Interviewer: Which surface does the binder cover, and on what protein?

Designer: A stretch of helices, strands and loops on a nucleotidyltransferase domain-containing protein from Marinobacter, mixing hydrophobic patches with charged residues. Every structure and binding effect we discuss comes from computation, not from measurement.

Interviewer: The target sequence is MNFGHIIKKMKTEIESCLSGKSNLLAVYGFGSFFRGSNSYSDIDLLVVCRDNSDDALELYYHVLRNLHFKEISTDVPIDITFLSLSEFESQPLRDMAELVPLWRHQ

The starting minibinder, 67 residues long, is MKEIKFTKKDRKKLMKKIRQKLSSLINFYNNEGKGLPKEEVYEKMDEIKKKGRNDIDDYLEEIQKKQ

Computed backbone of the complex, before any changes:
């Protein structure tokens, strides 16, 4: 299964997990897996939420419990870096991390 | 991962650990990471991410044991 096909499947799984979560704004991939490395040790996600309220924490926890990628070994952990929208807009991580868009709230 | 009931203190502490991970990444990028080759930047970011994840996971396990 090629990298592009895996990404397409991951996008579908993210959408399925996040359907109806109004506090979630976007998810991006970064790190070695999304750079195409064969030696990745985790799957790195940047998760952007509307704010840092208790709802944001529940959303973070929901993703940790419920997001699974069938295309990836279960031994590979998902690493989540969590941001509010204001942090995402003001932070250099967008420039440094070469983000791969995976999901966006419409 | 099992369902966890978060107290107000647990929520605050967990959010602090989540924020510390982010702050460590940003601090590295803005300071130590300037001028480094891209491969060294990636390696250090991977270290910071892993440490942050371990801190969060350790705390979640602690909360879960109390339930």
């Amino acid at each position: 299964m090629n990298f592009g096909h895996i990404i397409k499947k991951m996008k579908t799984e993210i959408e399925s997990c996040l359907s109806g979560k109004s506090n979630l704004l976007a998810v991006y991939g970064f790190g070695s897996f999304f750079r195409g490395s064969n030696s990745y040790s985790d799957i790195d996600l940047l998760v952007v939420c509307r704010d840092n309220s208790d709802d944001a924490l529940e959303l973070y926890y929901h993703v940790l419990r419920n997001l699974h990628f069938k295309e990836i070994s279960t031994d590979v952990p998902i690493d989540i870096t969590f941001l509010s929208l204001s942090e995402f807009e003001s932070q250099p991580l967008r420039d440094m991390a070469e983000l791969v868009p995976l999901w966006r709230h419409q | 991962m099992k369902e966890i009931k978060f107290t107000k203190k647990d929520r605050k502490k967990l959010m602090k650990k989540i924020r510390q991970k982010l702050s460590s990444l940003i601090n590295f990028y803005n300071n130590e990471g300037k001028g480094l080759p891209k491969e060294e930047v990636y390696e250090k970011m991977d270290e910071i991410k892993k440490k942050g994840r371990n801190d969060i996971d350790d705390y979640l396990e602690e909360i879960q044991k109390k339930q």

The first candidate has F6->M, R19->H, L22->A and Y42->M. What do the original residues touch?

Designer: Binder F6, in the leading loop, rests on target Y61. In helix 1, R19 bonds to target N52, E87 and the F82 backbone, while L22 contacts L83. In helix 2, Y42 meets target R35. Computed binding drops sharply, leaving no reliable pose. Histidine is shorter than arginine and mostly neutral, so losing the E87 salt bridge may contribute.

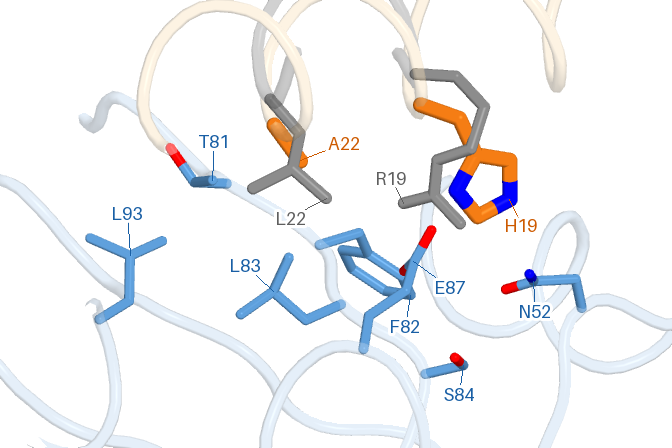
R19->H and L22->A near target N52, F82, L83 and E87, with old side chains gray, new ones orange and target residues blue. Only one of the repeated predictions is pictured each time, with dashes for its possible hydrogen bonds; the description keeps to bonds found in a majority of the models.

Interviewer: What about E3->K, Y29->F and R53->K?

Designer: The binder's loop residue E3 pairs with target R65, and Y29, in helix 1, covers P92 and M96. R53, in helix 2, bridges target D42 and D79 and touches P77. The set is predicted to impair binding severely, and the binder's placement becomes uncertain. Lysine at 3 could repel R65, and at 53 it lacks arginine's broad bonding head.

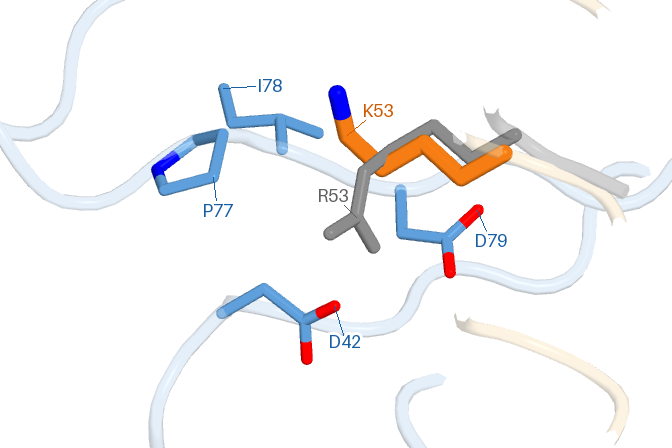
R53->K beside target D42, P77 and D79.

Interviewer: And I4->L, F6->Y and R11->Y?

Designer: Binder I4 and F6 lean on target Y61, and helix 1's R11 touches L57 and pairs with E58. Computed binding goes down. The pose shifts: binder L4 and Y6 hydrogen-bond to target R65, and Y11 reaches A56, L57, Y60 and F82. Binder M1 and K2 let go of Y61, however, and L14 leaves L57. The new contacts apparently fail to repay the rearrangement.

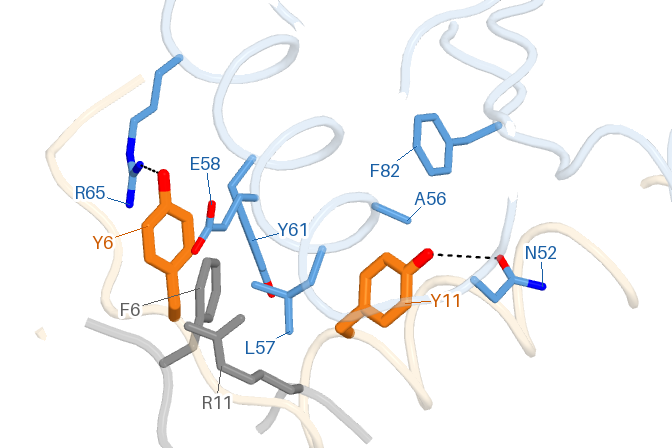
R11->Y and F6->Y near target L57, E58, Y61 and R65.

Interviewer: Suppose we take R19->I, I26->M, K49->R and R53->W.

Designer: Binder R19 and R53 hold the salt bridges I described. I26, in helix 1, meets target Q91, P92 and L93; K49, in helix 2, touches F30 and pairs with D44. Predicted binding falls steeply, with no trustworthy structure. Removing positive charges that face target E87, D42 and D79 is a plausible cause.

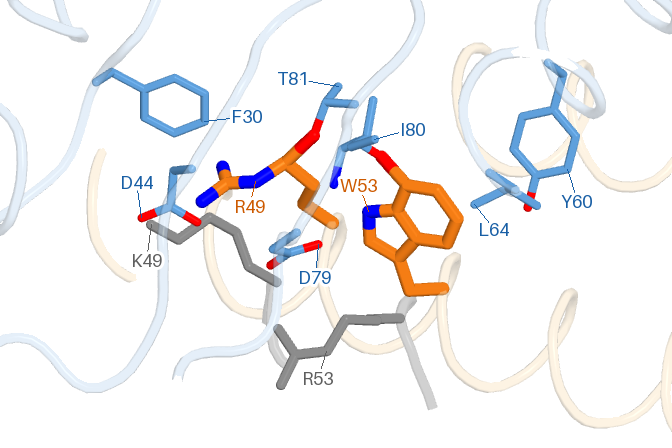
R53->W and K49->R near target F30, D44 and D79.

Interviewer: How do E3->L, Y29->L and M45->I fare?

Designer: Binder E3 pairs with target R65, Y29 covers P92 and M96, and helix 2's M45 also touches M96. Together they are predicted to improve binding, making this the best design so far. L3 lies against target R65, L29 adds L93 to its partners, and I45 just grazes F30. Binder Y42 gains a hydrogen bond to target E98, and K49 a salt bridge to D42. Leucine may fit the hydrophobic patch better than tyrosine, though no mutation can be credited alone.

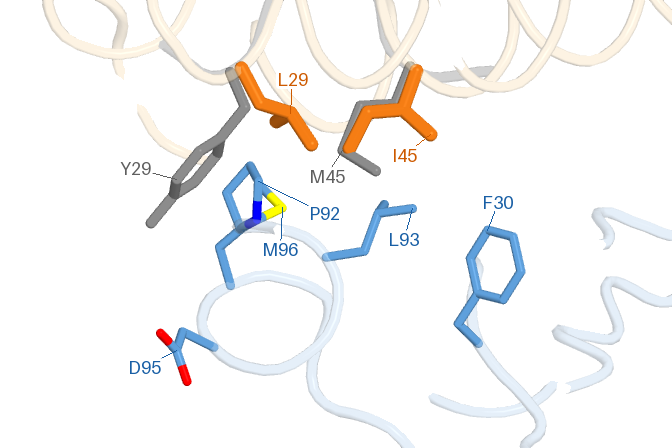
Y29->L and M45->I near target F30, P92, L93 and M96.

Interviewer: On that new base, what of M1->Y, R11->M, L14->Y and K50->R?

Designer: Binder M1, at the loop's tip, touches target Y61 and L64. R11 and its helix neighbor L14 meet L57, with R11 also bridging to E58. K50, in helix 2, hydrogen-bonds to target S41. Computed binding goes far down, and the pose is unresolved. Tyrosine at 14 might crowd L57, but that is conjecture.

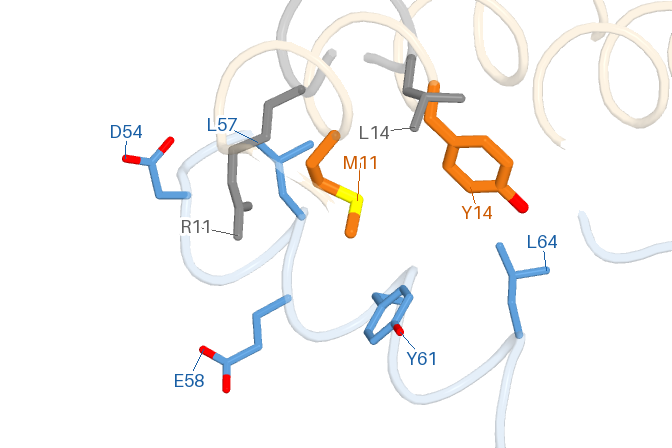
R11->M and L14->Y near target L57, E58 and Y61.

Interviewer: Consider L3->F, R19->S, I26->N and K49->R.

Designer: Binder L3 touches target R65, R19 bonds to N52 and E87, I26 meets Q91, and K49 bridges D42 and D44. The prediction is a large loss of binding, without a dependable pose. Serine is probably too short to replace R19's bonds, and asparagine puts a polar group near the hydrophobic patch.

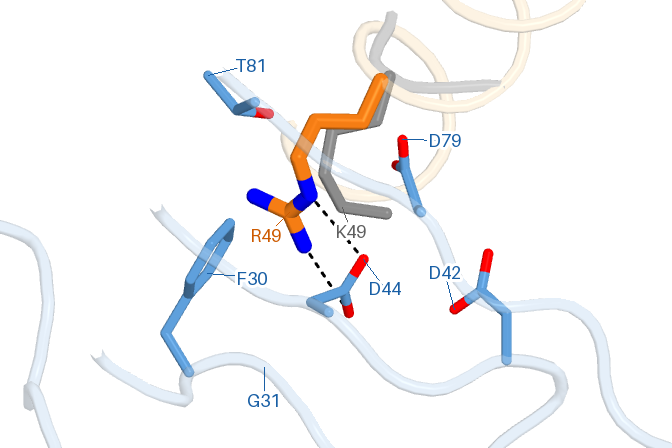
K49->R beside target F30, D42, D44 and D79.

Interviewer: Where do K2->W, R11->S, R19->K and D57->L lead?

Designer: Binder K2 makes a backbone hydrogen bond to target Y61, R11 contacts L57 and E58, and R19 bonds to N52 and E87. D57, in helix 2, hydrogen-bonds to target Y60. Computed binding goes up, and this becomes the best design so far. W2's backbone bonds to both Y61 and R65. K19 keeps arginine's partners, lies along E87 and restores a bond to the F82 backbone. S11 only brushes L57, and binder L57 has no lasting target contact. The added bonds may outweigh those lost, but their shares are unknown.

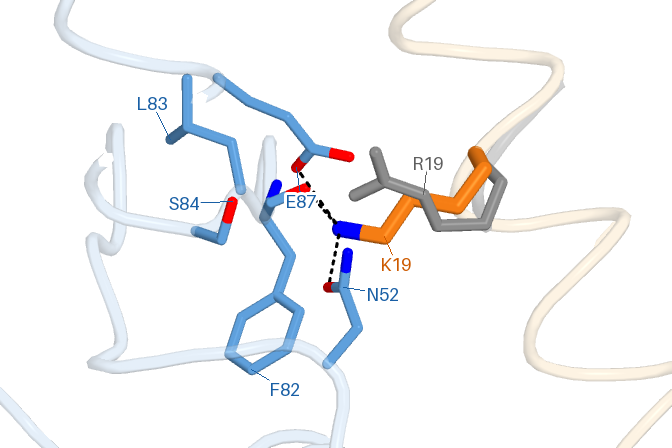
R19->K among target N52, F82 and E87.

Interviewer: From there, what happens with K19->E, N30->F, Y42->D and K49->N?

Designer: Binder K19 pairs with target E87, helix 1's N30 touches P92, Y42 meets R35, and K49 bridges D42 and D44. This is predicted to impair binding greatly, and no clear pose emerges. Glutamate would likely repel E87, while asparagine offers the aspartates no countercharge.

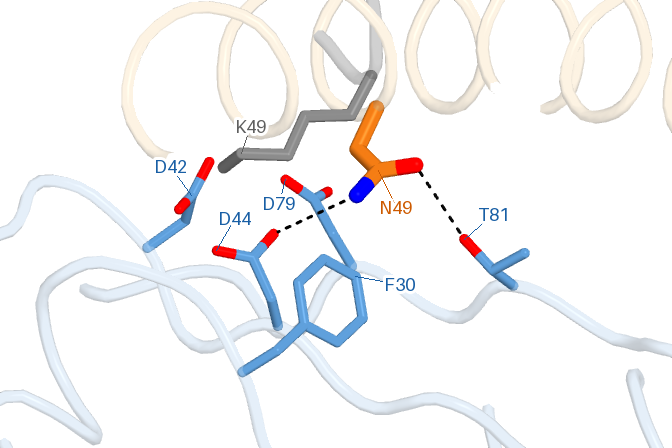
K49->N near target D42, D44 and D79.

Interviewer: What about I4->L, F6->Y, K50->R and R53->K?

Designer: Binder I4 and F6 contact target Y61, F6 also reaching L57. K50 bonds to S41, and R53 spans D42 and D79. Computed binding plunges, and the arrangement is uncertain. The two loop mutations allowed a pose earlier, on a different base, so suspicion leans toward helix 2, where even swaps that keep the charge alter bonding geometry.

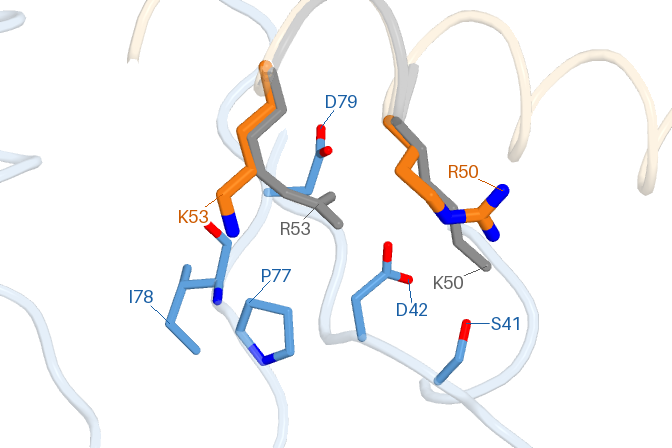
R53->K and K50->R, overlaid on the preceding design's pose, near target S41, D42 and D79.

Interviewer: And W2->Q, I18->F and L29->I?

Designer: Binder W2 bonds through its backbone to target Y61 and R65. I18, in helix 1, nestles against Y60 and F82, and L29 against P92 and M96. Binding is predicted to suffer heavily, with no credible pose. Phenylalanine could be too bulky beside those aromatic rings, and isoleucine branches closer to the backbone than leucine, perhaps spoiling the fit.

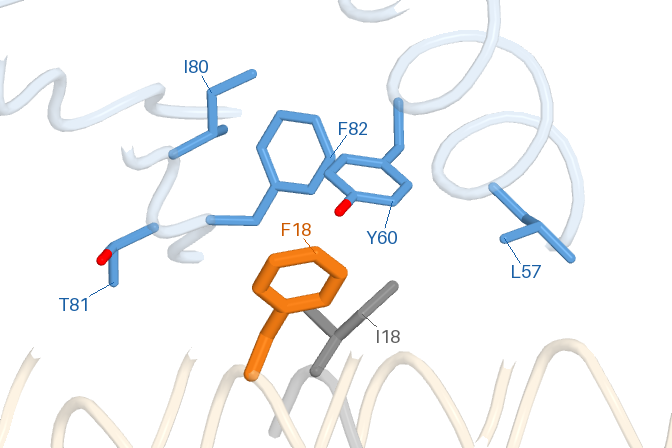
I18->F near target L57, Y60 and F82.

Interviewer: How about L3->F, I4->T, L14->I and K19->R?

Designer: Binder L3 skims target Y61 and R65, I4 holds Y61, L14 touches L57, and K19 bonds to N52, F82 and E87. Computed binding goes down a long way, and the pose is indeterminate. Arginine served at 19 in earlier designs, so the other mutations seem likelier causes, perhaps by loosening the grip around target Y61 and L57.

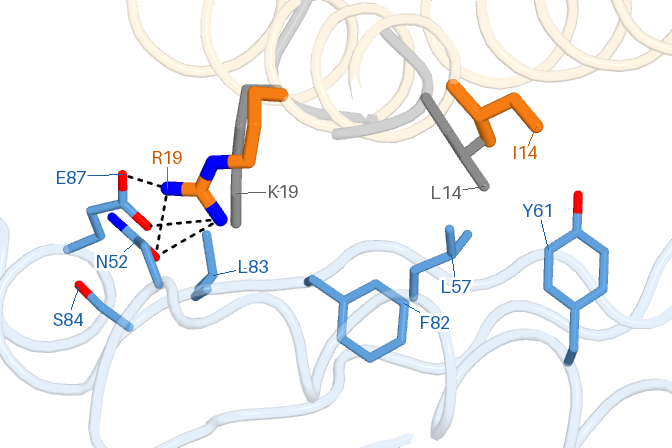
K19->R and L14->I near target N52, L57, F82 and E87.

Interviewer: What do F6->I, L14->A and L29->A do?

Designer: Binder F6 covers target L57 and Y61, L14 meets L57, and L29 lies over P92 and M96. They are predicted to impair binding markedly. A pose survives, in which I6 retains only Y61, A14 scarcely reaches L57 and Y61, and A29 just brushes P92. Binder I4 also loses its backbone bond to Y61. Smaller side chains probably leave both hydrophobic patches underfilled.

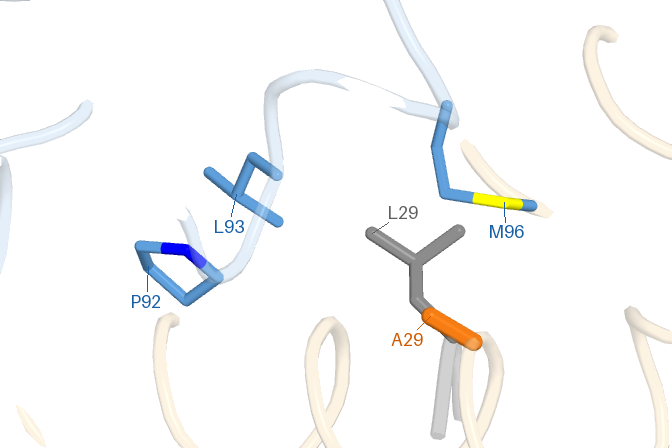
L29->A beside target P92, L93 and M96.

Interviewer: Take L22->N, Y42->E, R53->I and I56->V.

Designer: Binder L22 sits against target L83, E87 and L93, Y42 against R35, and helix 2's I56 against Y60. R53 bridges D42 and D79. Predicted binding declines drastically, and the binder cannot be placed reliably. Glutamate might pair with R35, but a polar residue at 22 and an uncharged one at 53 probably cost more.

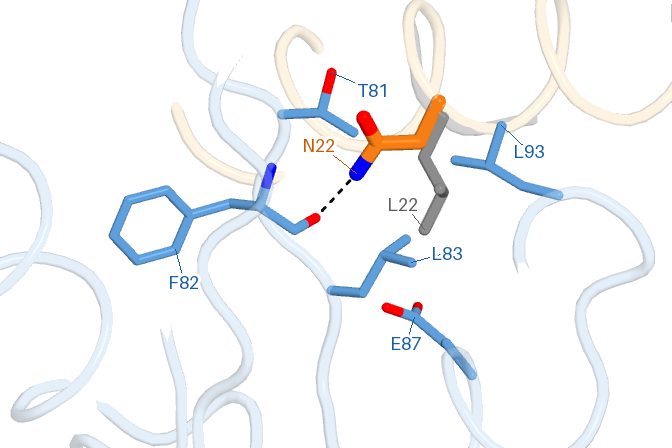
L22->N near target L83, E87 and L93.

Interviewer: What follows from F6->Y, L29->R and Y42->W?

Designer: Binder F6 contacts target L57 and Y61, L29 contacts P92 and M96, and Y42 contacts R35. Computed binding is much weaker, with no settled pose. Arginine would bring a charge onto a hydrophobic patch, although the larger aromatics could also contribute.

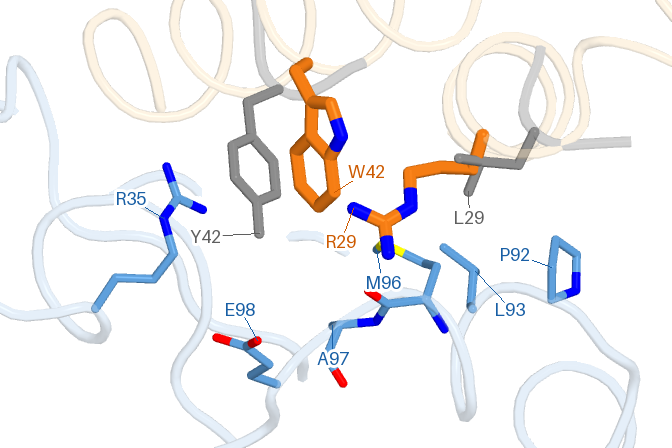
L29->R and Y42->W, overlaid on the preceding design's pose, near target R35, P92 and M96.

Interviewer: And L14->Y, K19->A and L22->V?

Designer: Along helix 1, binder L14 touches target L57, K19 bonds to N52, F82 and E87, and L22 meets L83, E87 and L93. The combination is predicted to impair binding badly, leaving the pose in doubt. Alanine cannot make lysine's side-chain bonds, and valine may fall short of leucine's partners.

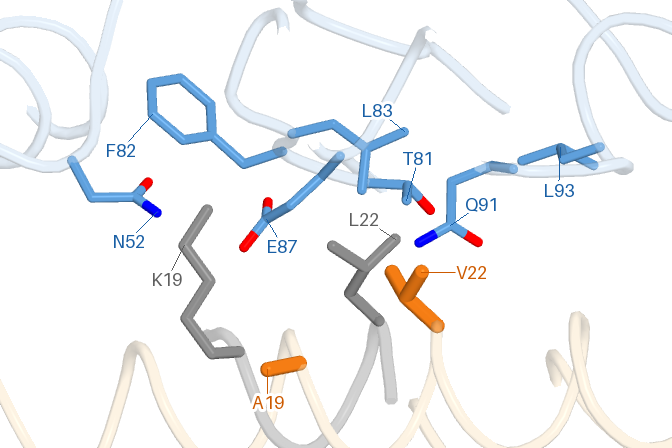
L22->V and K19->A near target N52, L83, E87 and L93.

Interviewer: Which design comes out best overall?

Designer: The one combining E3->L, Y29->L and M45->I with K2->W, R11->S, R19->K and D57->L. Its modelled interface is confident, and its predicted binding is far better than the start's. Its sequence is MWLIKFTKKDSKKLMKKIKQKLSSLINFLNNEGKGLPKEEVYEKIDEIKKKGRNDILDYLEEIQKKQ

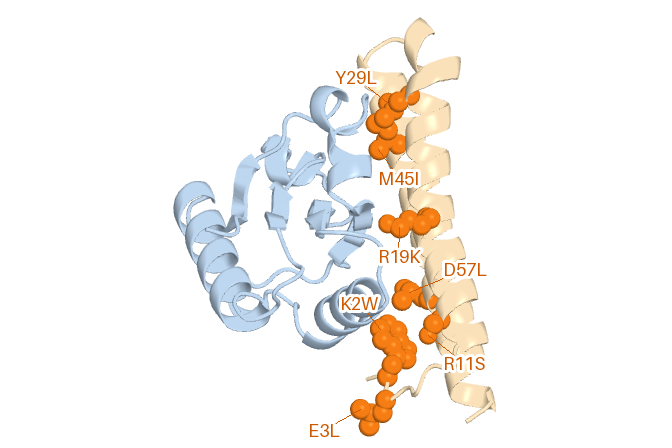
The final complex, with the target pale blue, the binder pale orange and side chains that differ from the start as orange spheres.

Interviewer: So what does this target want from a binder?

Designer: The predictions favor hydrophobic side chains on two patches. Binder I4, F6, L14, M15, I18 and I56 cover the one around target L57, Y60 and Y61, with backbone bonds from W2 and I4 alongside. Binder L22, I26, L29 and I45 cover target L83, P92, L93 and M96, while Y42 rests on R35.

They also favor long, positive side chains facing the target's acids: lysine or arginine at binder 19 for E87, K21 for D79, K38 for E98, K49 for D42 and D44, and R53 for D42 and D79.

They disfavor removing the charge at 19, 49 or 53, shrinking or enlarging L14, shortening L22, and putting alanine or arginine at 29. Even lysine at 53 appears only in poorly scoring candidates. Since every candidate changes several residues, these preferences remain inferences.